User: What surface of the target does this binder cover?

Advisor: The target is a protein from Rhizobium leguminosarum bv. viciae strain 3841, and the binder covers a mostly helical surface with some adjoining loop residues. All structures and binding outcomes here come from computation, not from measurement.

User: These are the sequences.

Target: MITTLRLQASAILLGGLFAGSVLQADALAQEGPGQGYAKIASGAYSVVAEVRAKPGKEAELRAVTLPLIDLVRSDPANLVYFLQENRETPGHFIFYEIFANEADFEAHNAMPYVKEWFAKLPELADGGVKVMRMQILAPAGD

Starting binder, 81 residues: MEEELRKLKRMAFLLVQFSAFIKMLKEAKDNGESAERYKELYEDYKEYFEKYAERIGDPDIKEFVEELIELMKEELEEFLQ

Predicted starting complex, target first:
């Protein structure tokens, strides 16, 4: 019954963030070379997003952005989520994201924790977030 | 079996989001933010969860979302006291 689920939900909550990250990593490691491309191409919605820290805000921007990784990857509709920092330019981040479809990406953007992250950017980043909506191209004959 | 695993993954996702809500309430309290802020956080998550359940269309997910919303409401009420 629902009361029993409430107690169990509280106990599971403490471990959920860690389990989500491990499950995504295991899935990628198990698929073998090249198969990820073939399995994602149909219908998937790819996004490249870019954010640049203000001078002196690189560490702070990084710190508030890192928690997004596990939160986003917990969504079964998120197929790929790589937060990347430019090796030569601290504070220059690129998000490489793939969702099952556009609606799932838009639902992700509406999440309260994502809105809270956006709200921090005026103090931490120059120019907000540049979002490029990308189409994953198929080899000829697809 | 694949359907039951997918359902479990959806519930795990919702639990992660519930945890994020609780964490945001605690941060708002630690920052001295207003009761209006707590209610805003609750309403945002409630709306998202309701839309999620509607989009998925699984009765078990809908029931789970309703329970999570009730738990979030109870937490909100404790923060308001």
């Amino acid at each position: 019954m629902i009361t029993t689920l409430r107690l169990q939900a509280s106990a599971i909550l403490l471990g959920g963030l860690f389990a989500g990250s491990v499950l995504q990593a295991d899935a990628l490691a198990q698929e073998g070379p090249g198969q990820g491309y073939a399995k994602i191409a149909s219908g998937a919605y790819s996004v490249v997003a870019e954010v640049r820290a203000k001078p002196g805000k690189e560490a702070e921007l990084r710190a508030v952005t890192l928690p997004l990784i596990d939160l986003v990857r917990s969504d079964p509709a998120n197929l790929v989520y790589f937060l990347q920092e430019n090796r030569e330019t601290p504070g220059h981040f690129i998000f490489y994201e793939i969702f099952a479809n556009e609606a799932d990406f838009e639902a992700h953007n509406a999440m309260p924790y994502v809105k809270e992250w956006f709200a921090k950017l005026p103090e931490l980043a120059d120019g907000g977030v540049k979002v490029m909506r990308m189409q994953i191209l198929a080899p000829a004959g697809d | 079996m694949e359907e039951e695993l997918r359902k479990l993954k959806r519930m795990a996702f919702l639990l992660v989001q519930f945890s994020a809500f609780i964490k945001m309430l605690k941060e708002a309290k630690d920052n001295g933010e207003s009761a209006e802020r707590y209610k805003e956080l609750y309403e945002d998550y409630k709306e998202y969860f309701e839309k999620y359940a509607e989009r998925i269309g699984d009765p078990d997910i809908k029931e789970f979302v309703e329970e999570l919303i009730e738990l979030m409401k109870e937490e909100l009420e404790e923060f308001l006291q």

Would p.Ser19Gly be a gain or a loss for binding?

Advisor: Neither, by the prediction. Ser19, in the binder's first helix, rests against target Leu13, which glycine only grazes. That small contact seems to contribute little. The starting binder remains the parent sequence, the best design so far and the one receiving the next edit.

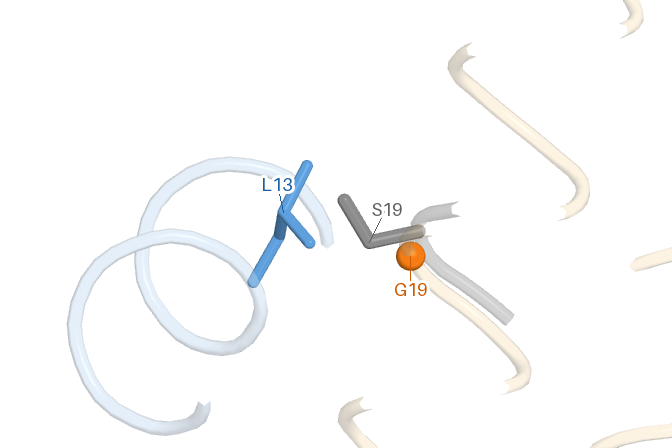
The p.Ser19Gly edit beside target Leu13, with the old side chain gray, the new one orange and target residues blue. Dashes in these pictures mark polar contacts in a single prediction; the text counts only contacts that most of the models share.

User: Does p.Tyr48Phe lose or gain affinity relative to the parent sequence?

Advisor: Predicted affinity is about the same. In the binder's second helix, Tyr48 lies against target Ala107 and Met111, while phenylalanine meets Met111 and Pro112. Binder Leu41 also picks up target Glu116. The ring apparently serves these nonpolar neighbors with or without its hydroxyl. Tyr48 stays.

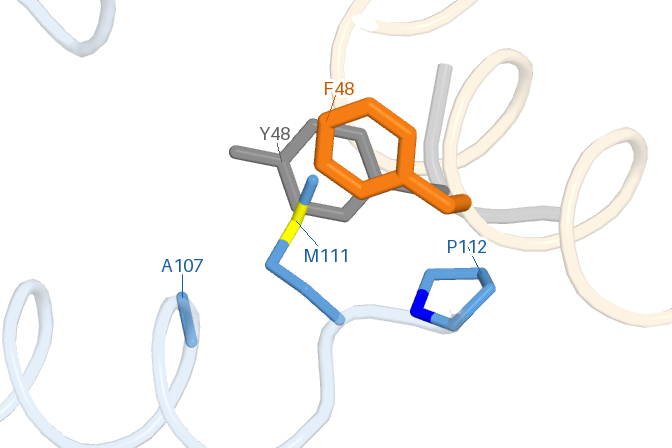
The p.Tyr48Phe edit with target Ala107, Met111 and Pro112.

User: Does p.Phe13Arg damage the interface?

Advisor: Yes, predicted binding suffers. Phe13, in the first helix, sits against target Ser74, Asp75 and Pro76, where a helix gives way to a loop. With arginine, no reliable binding arrangement emerges. A positive charge near Asp75 might look attractive, but it seems not to replace a flat ring against proline and the neighboring backbone.

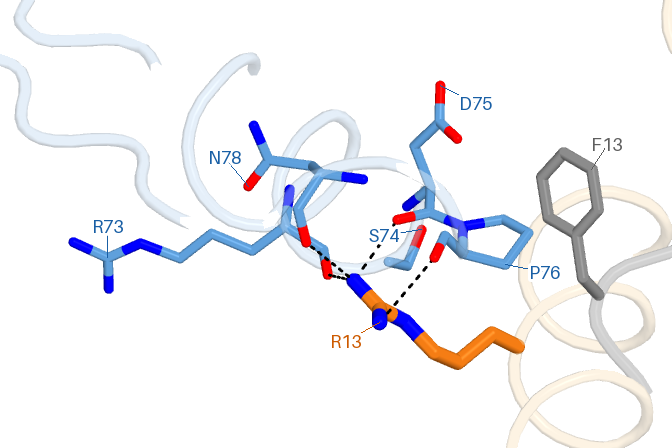
The p.Phe13Arg edit with target Arg73, Ser74, Asp75, Pro76 and Asn78.

User: If the binder carried p.Phe13Ile, would binding get stronger?

Advisor: No, it is predicted to weaken greatly. The binder's placement becomes uncertain, so no new contacts can be trusted. Isoleucine is hydrophobic but shorter and branched near the backbone, which suggests that the patch around target Pro76 needs more than just a nonpolar partner.

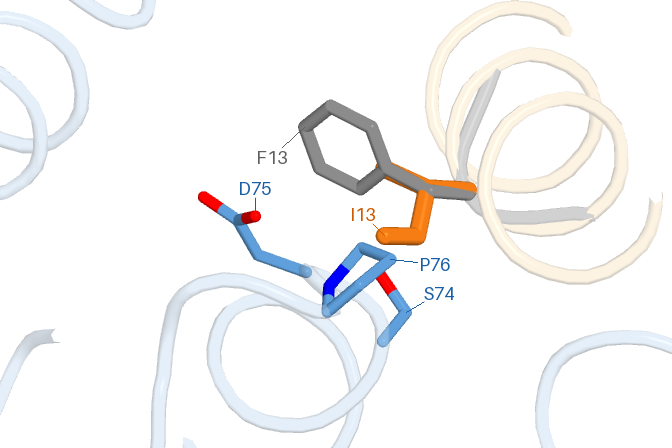
The p.Phe13Ile variant laid onto the parent's pose, with target Ser74, Asp75 and Pro76.

User: Would p.Phe13Met + p.Tyr45Leu be a gain or a loss?

Advisor: A large predicted loss, with no dependable model of the complex. The pair removes the ring against target Ser74, Asp75 and Pro76, and also the second-helix ring against target Pro112. Aromatic faces often suit proline, but this design cannot apportion the loss between the edits.

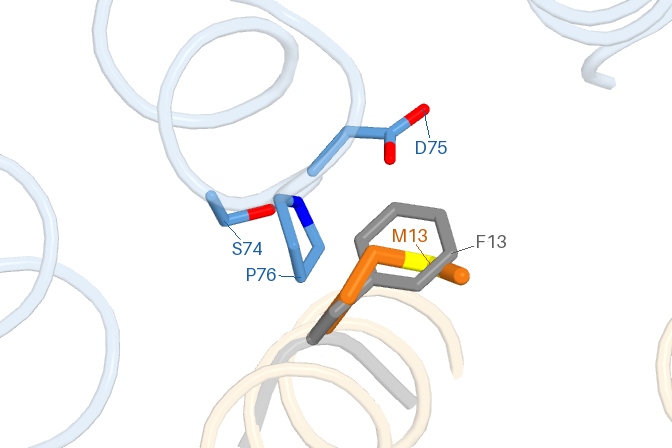
The p.Phe13Met edit, with the variant laid onto the parent's pose, beside target Ser74, Asp75 and Pro76.

User: Does p.Arg55Phe lose or gain affinity?

Advisor: It loses a great deal of predicted affinity. Arg55, in the second helix, forms a salt bridge with target Asp104. Phenylalanine cannot pair with a carboxylate, and the variant has no well-defined position on the target. That charge pair probably helps anchor the helix.

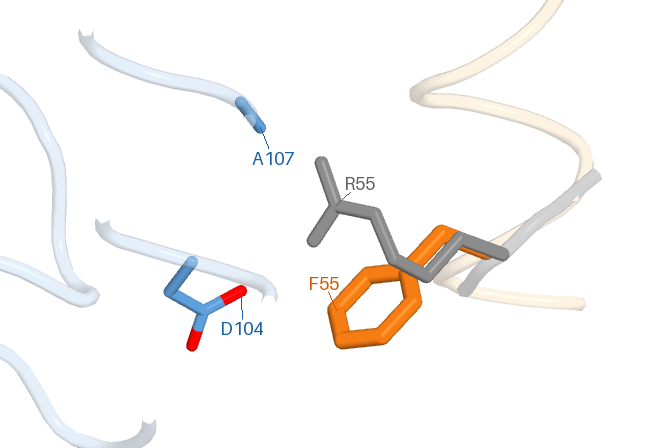
The p.Arg55Phe edit with target Asp104 and Ala107.

User: Does p.Val16Phe damage the interface?

Advisor: No, predicted binding improves greatly. Val16, in the first helix, touches target Leu17, Leu71 and Ser74, whereas phenylalanine holds only Ser74. Binder Tyr48 gains target Ala110, but binder Gln17 loses its hydrogen bond to Ser74 and its packing with target Met111 and Tyr113. A larger side chain may bury more surface, though these contacts do not explain the gain. This design becomes the parent sequence.

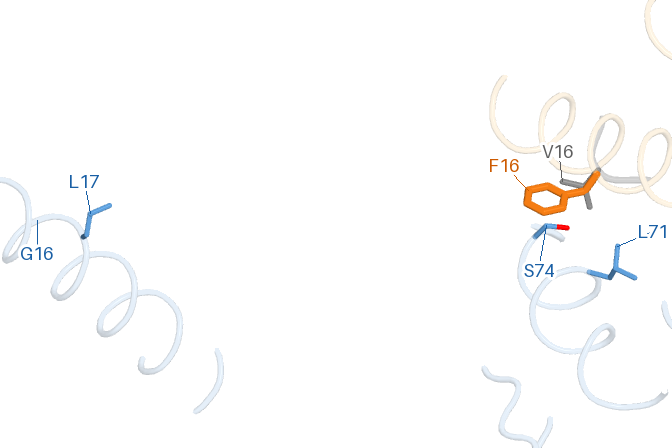
The p.Val16Phe edit with target Gly16, Leu17, Leu71 and Ser74.

User: With p.Phe16Val + p.Phe18Tyr, would binding get stronger?

Advisor: No, modelled binding stays about the same. Valine regains target Leu17 and Leu71 alongside Ser74, while binder Phe13 loses a contact the parent makes with target Met111. Neither ring at binder position 18 touches the target consistently. Undoing the earlier edit costs surprisingly little, so either Tyr18 compensates indirectly or the advantage of Phe16 is less firm than it looked. The parent sequence keeps both phenylalanines.

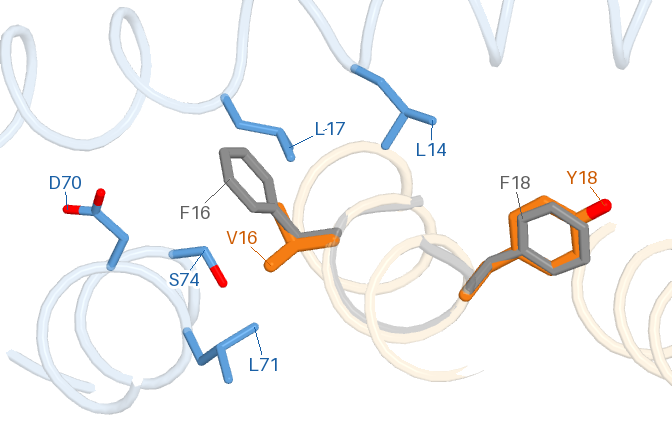
The p.Phe16Val + p.Phe18Tyr edits, with the old binder laid onto the new pose, near target Leu14, Leu17, Asp70, Leu71 and Ser74.

User: Would p.Phe13Met alone be a gain or a loss?

Advisor: A large predicted loss. In this parent sequence, Phe13 spans target Ser74, Asp75, Pro76 and Met111, and with methionine the binder cannot be placed reliably. A flexible chain presumably fails to reproduce the ring's broad, rigid face. This edit could account for the earlier paired loss, leaving the effect of Leu45 unknown.

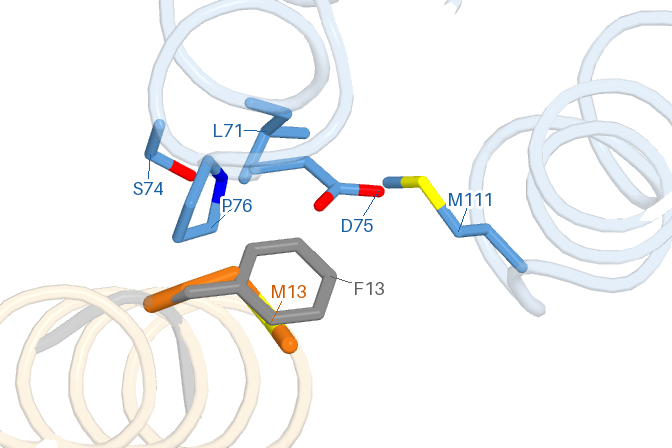
The p.Phe13Met variant laid onto the parent's pose, with target Leu71, Ser74, Asp75, Pro76 and Met111.

User: Does p.Gln17Lys lose or gain affinity?

Advisor: Predicted affinity falls sharply, and the binding arrangement becomes uncertain. Binder Gln17 now only brushes target Leu71, Ser74 and Met111, so lost contacts hardly explain this. Lysine may put a charge into a sheltered, largely nonpolar spot that tolerates a neutral amide.

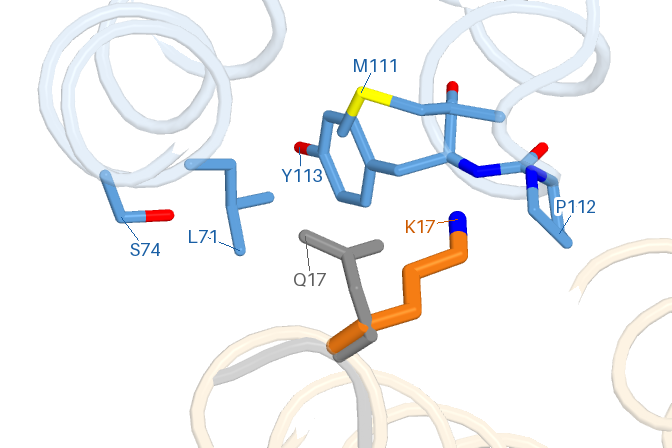
The p.Gln17Lys variant laid onto the parent's pose, with target Leu71, Ser74, Met111, Pro112 and Tyr113.

User: Does p.Leu41Gln + p.Asp44Ser damage the interface?

Advisor: Yes, predicted binding suffers badly, leaving no trustworthy complex. Both positions are in the second helix. Leu41 just reaches target Glu116, while Asp44 lies against target Pro112 and forms a salt bridge with target Lys115, despite the like charge of Glu116 nearby. Serine would remove both bridge and repulsion, and glutamine could disturb local packing. Neither edit can be singled out.

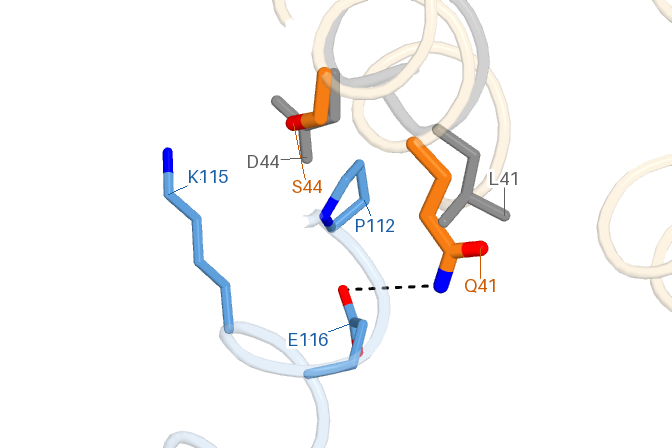
The p.Leu41Gln + p.Asp44Ser edits with target Pro112, Lys115 and Glu116.

User: With p.Phe13Trp, would binding get stronger?

Advisor: No, it is expected to be far weaker. Phenylalanine's fit against target Ser74, Asp75, Pro76 and Met111 gives way to an unresolved placement. Tryptophan is aromatic too, but larger, so the site seems to select for size and shape as well as ring chemistry.

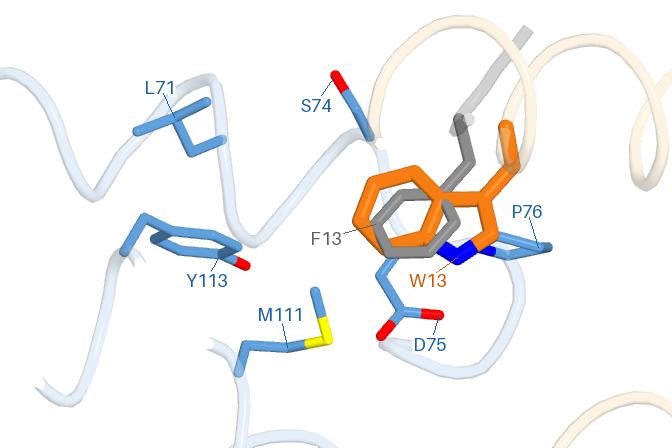
The p.Phe13Trp edit with target Leu71, Ser74, Asp75, Pro76, Met111 and Tyr113.

User: Would p.Tyr45Phe be a gain or a loss?

Advisor: A predicted gain. Both rings rest against target Pro112, so the contacts do not reveal why. Removing the hydroxyl may spare the cost of burying a polar group while preserving the aromatic face against proline. The parent sequence now carries Phe45 along with Phe16.

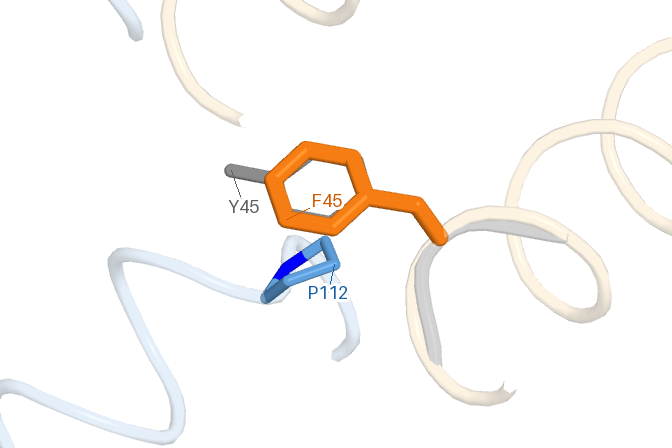
The p.Tyr45Phe edit, with the old binder laid onto the new pose, beside target Pro112.

User: Does p.Phe18Ile lose or gain affinity?

Advisor: Neither, in the prediction. The binder shifts on the target, but neither side chain at this first-helix position makes a consistent contact with it, which probably explains the tolerance. Phe18 stays.

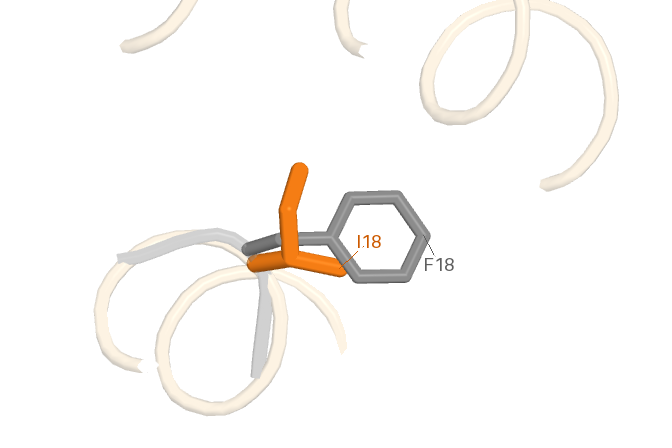
The p.Phe18Ile edit, with the old binder laid onto the new pose and no target residue close enough to draw.

User: Does p.Phe13Thr damage the interface?

Advisor: Yes, predicted binding suffers severely, with no convincing docked structure. Small, polar threonine probably cannot cover the surface that phenylalanine spans from target Ser74, Asp75 and Pro76 to Met111. That fits the other replacements, all of which depart from the phenyl ring's shape.

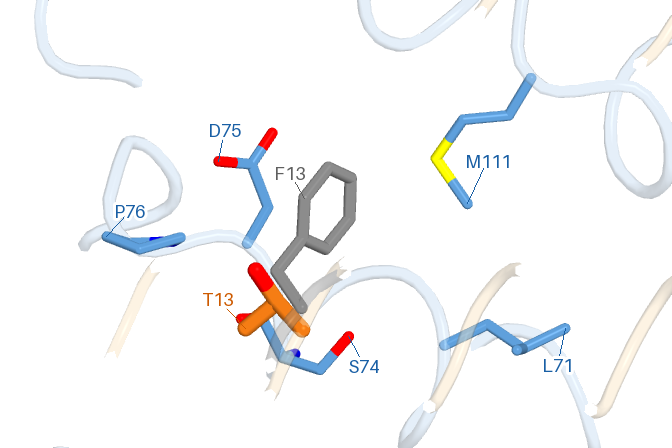
The p.Phe13Thr variant laid onto the parent's pose, with target Leu71, Ser74, Asp75, Pro76 and Met111.

User: With p.Leu5Glu + p.Phe16Val, would binding get stronger?

Advisor: Yes, it is predicted to get stronger. Binder position 5, early in the first helix, has no consistent target contact as leucine or glutamate. In this parent sequence Phe16 touches target Leu17 and Ser74, and valine touches the same residues, although the binder shifts. These contacts do not explain the gain, and neither edit can take the credit alone. Both are carried forward.

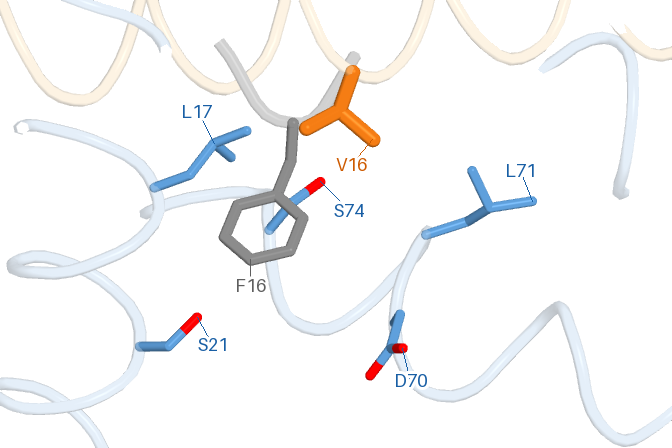
The p.Phe16Val edit with target Leu17, Ser21, Asp70, Leu71 and Ser74.

User: Which design is best overall?

Advisor: That last one, which has a confidently modelled interface and is predicted to bind far better than the start. With Val16 restored, its net change is p.Leu5Glu + p.Tyr45Phe.

Final binder: MEEEERKLKRMAFLLVQFSAFIKMLKEAKDNGESAERYKELYEDFKEYFEKYAERIGDPDIKEFVEELIELMKEELEEFLQ

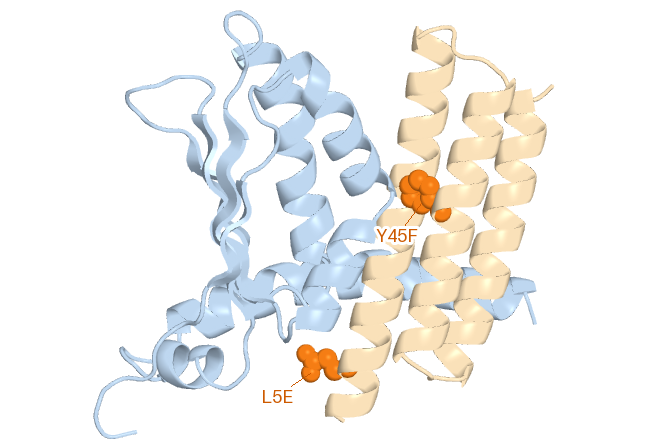
The whole final complex, with the target pale blue, the binder pale orange and side chains that differ from the start as orange spheres.

User: What does this target want from a binder?

Advisor: The predictions favor phenylalanine at binder position 13, against target Ser74, Asp75, Pro76 and Met111, and a positive charge at 55, where arginine pairs with target Asp104. Around target Pro112 they favor aromatic rings, with phenylalanine preferred at binder position 45 and tyrosine or phenylalanine acceptable at 48. Binder position 16 takes a hydrophobic side chain near target Leu17 and Ser74, with valine or phenylalanine serving depending on context. Binder positions 18 and 19 tolerate the edits tried.

The final model also has salt bridges from binder Arg37 to target Glu116 and from binder Glu74 to target Arg6, though no edit tests them. In the binder, the predictions argue against replacing Phe13, putting lysine at 17 or phenylalanine at 55, and exchanging Leu41 and Asp44 together for glutamine and serine.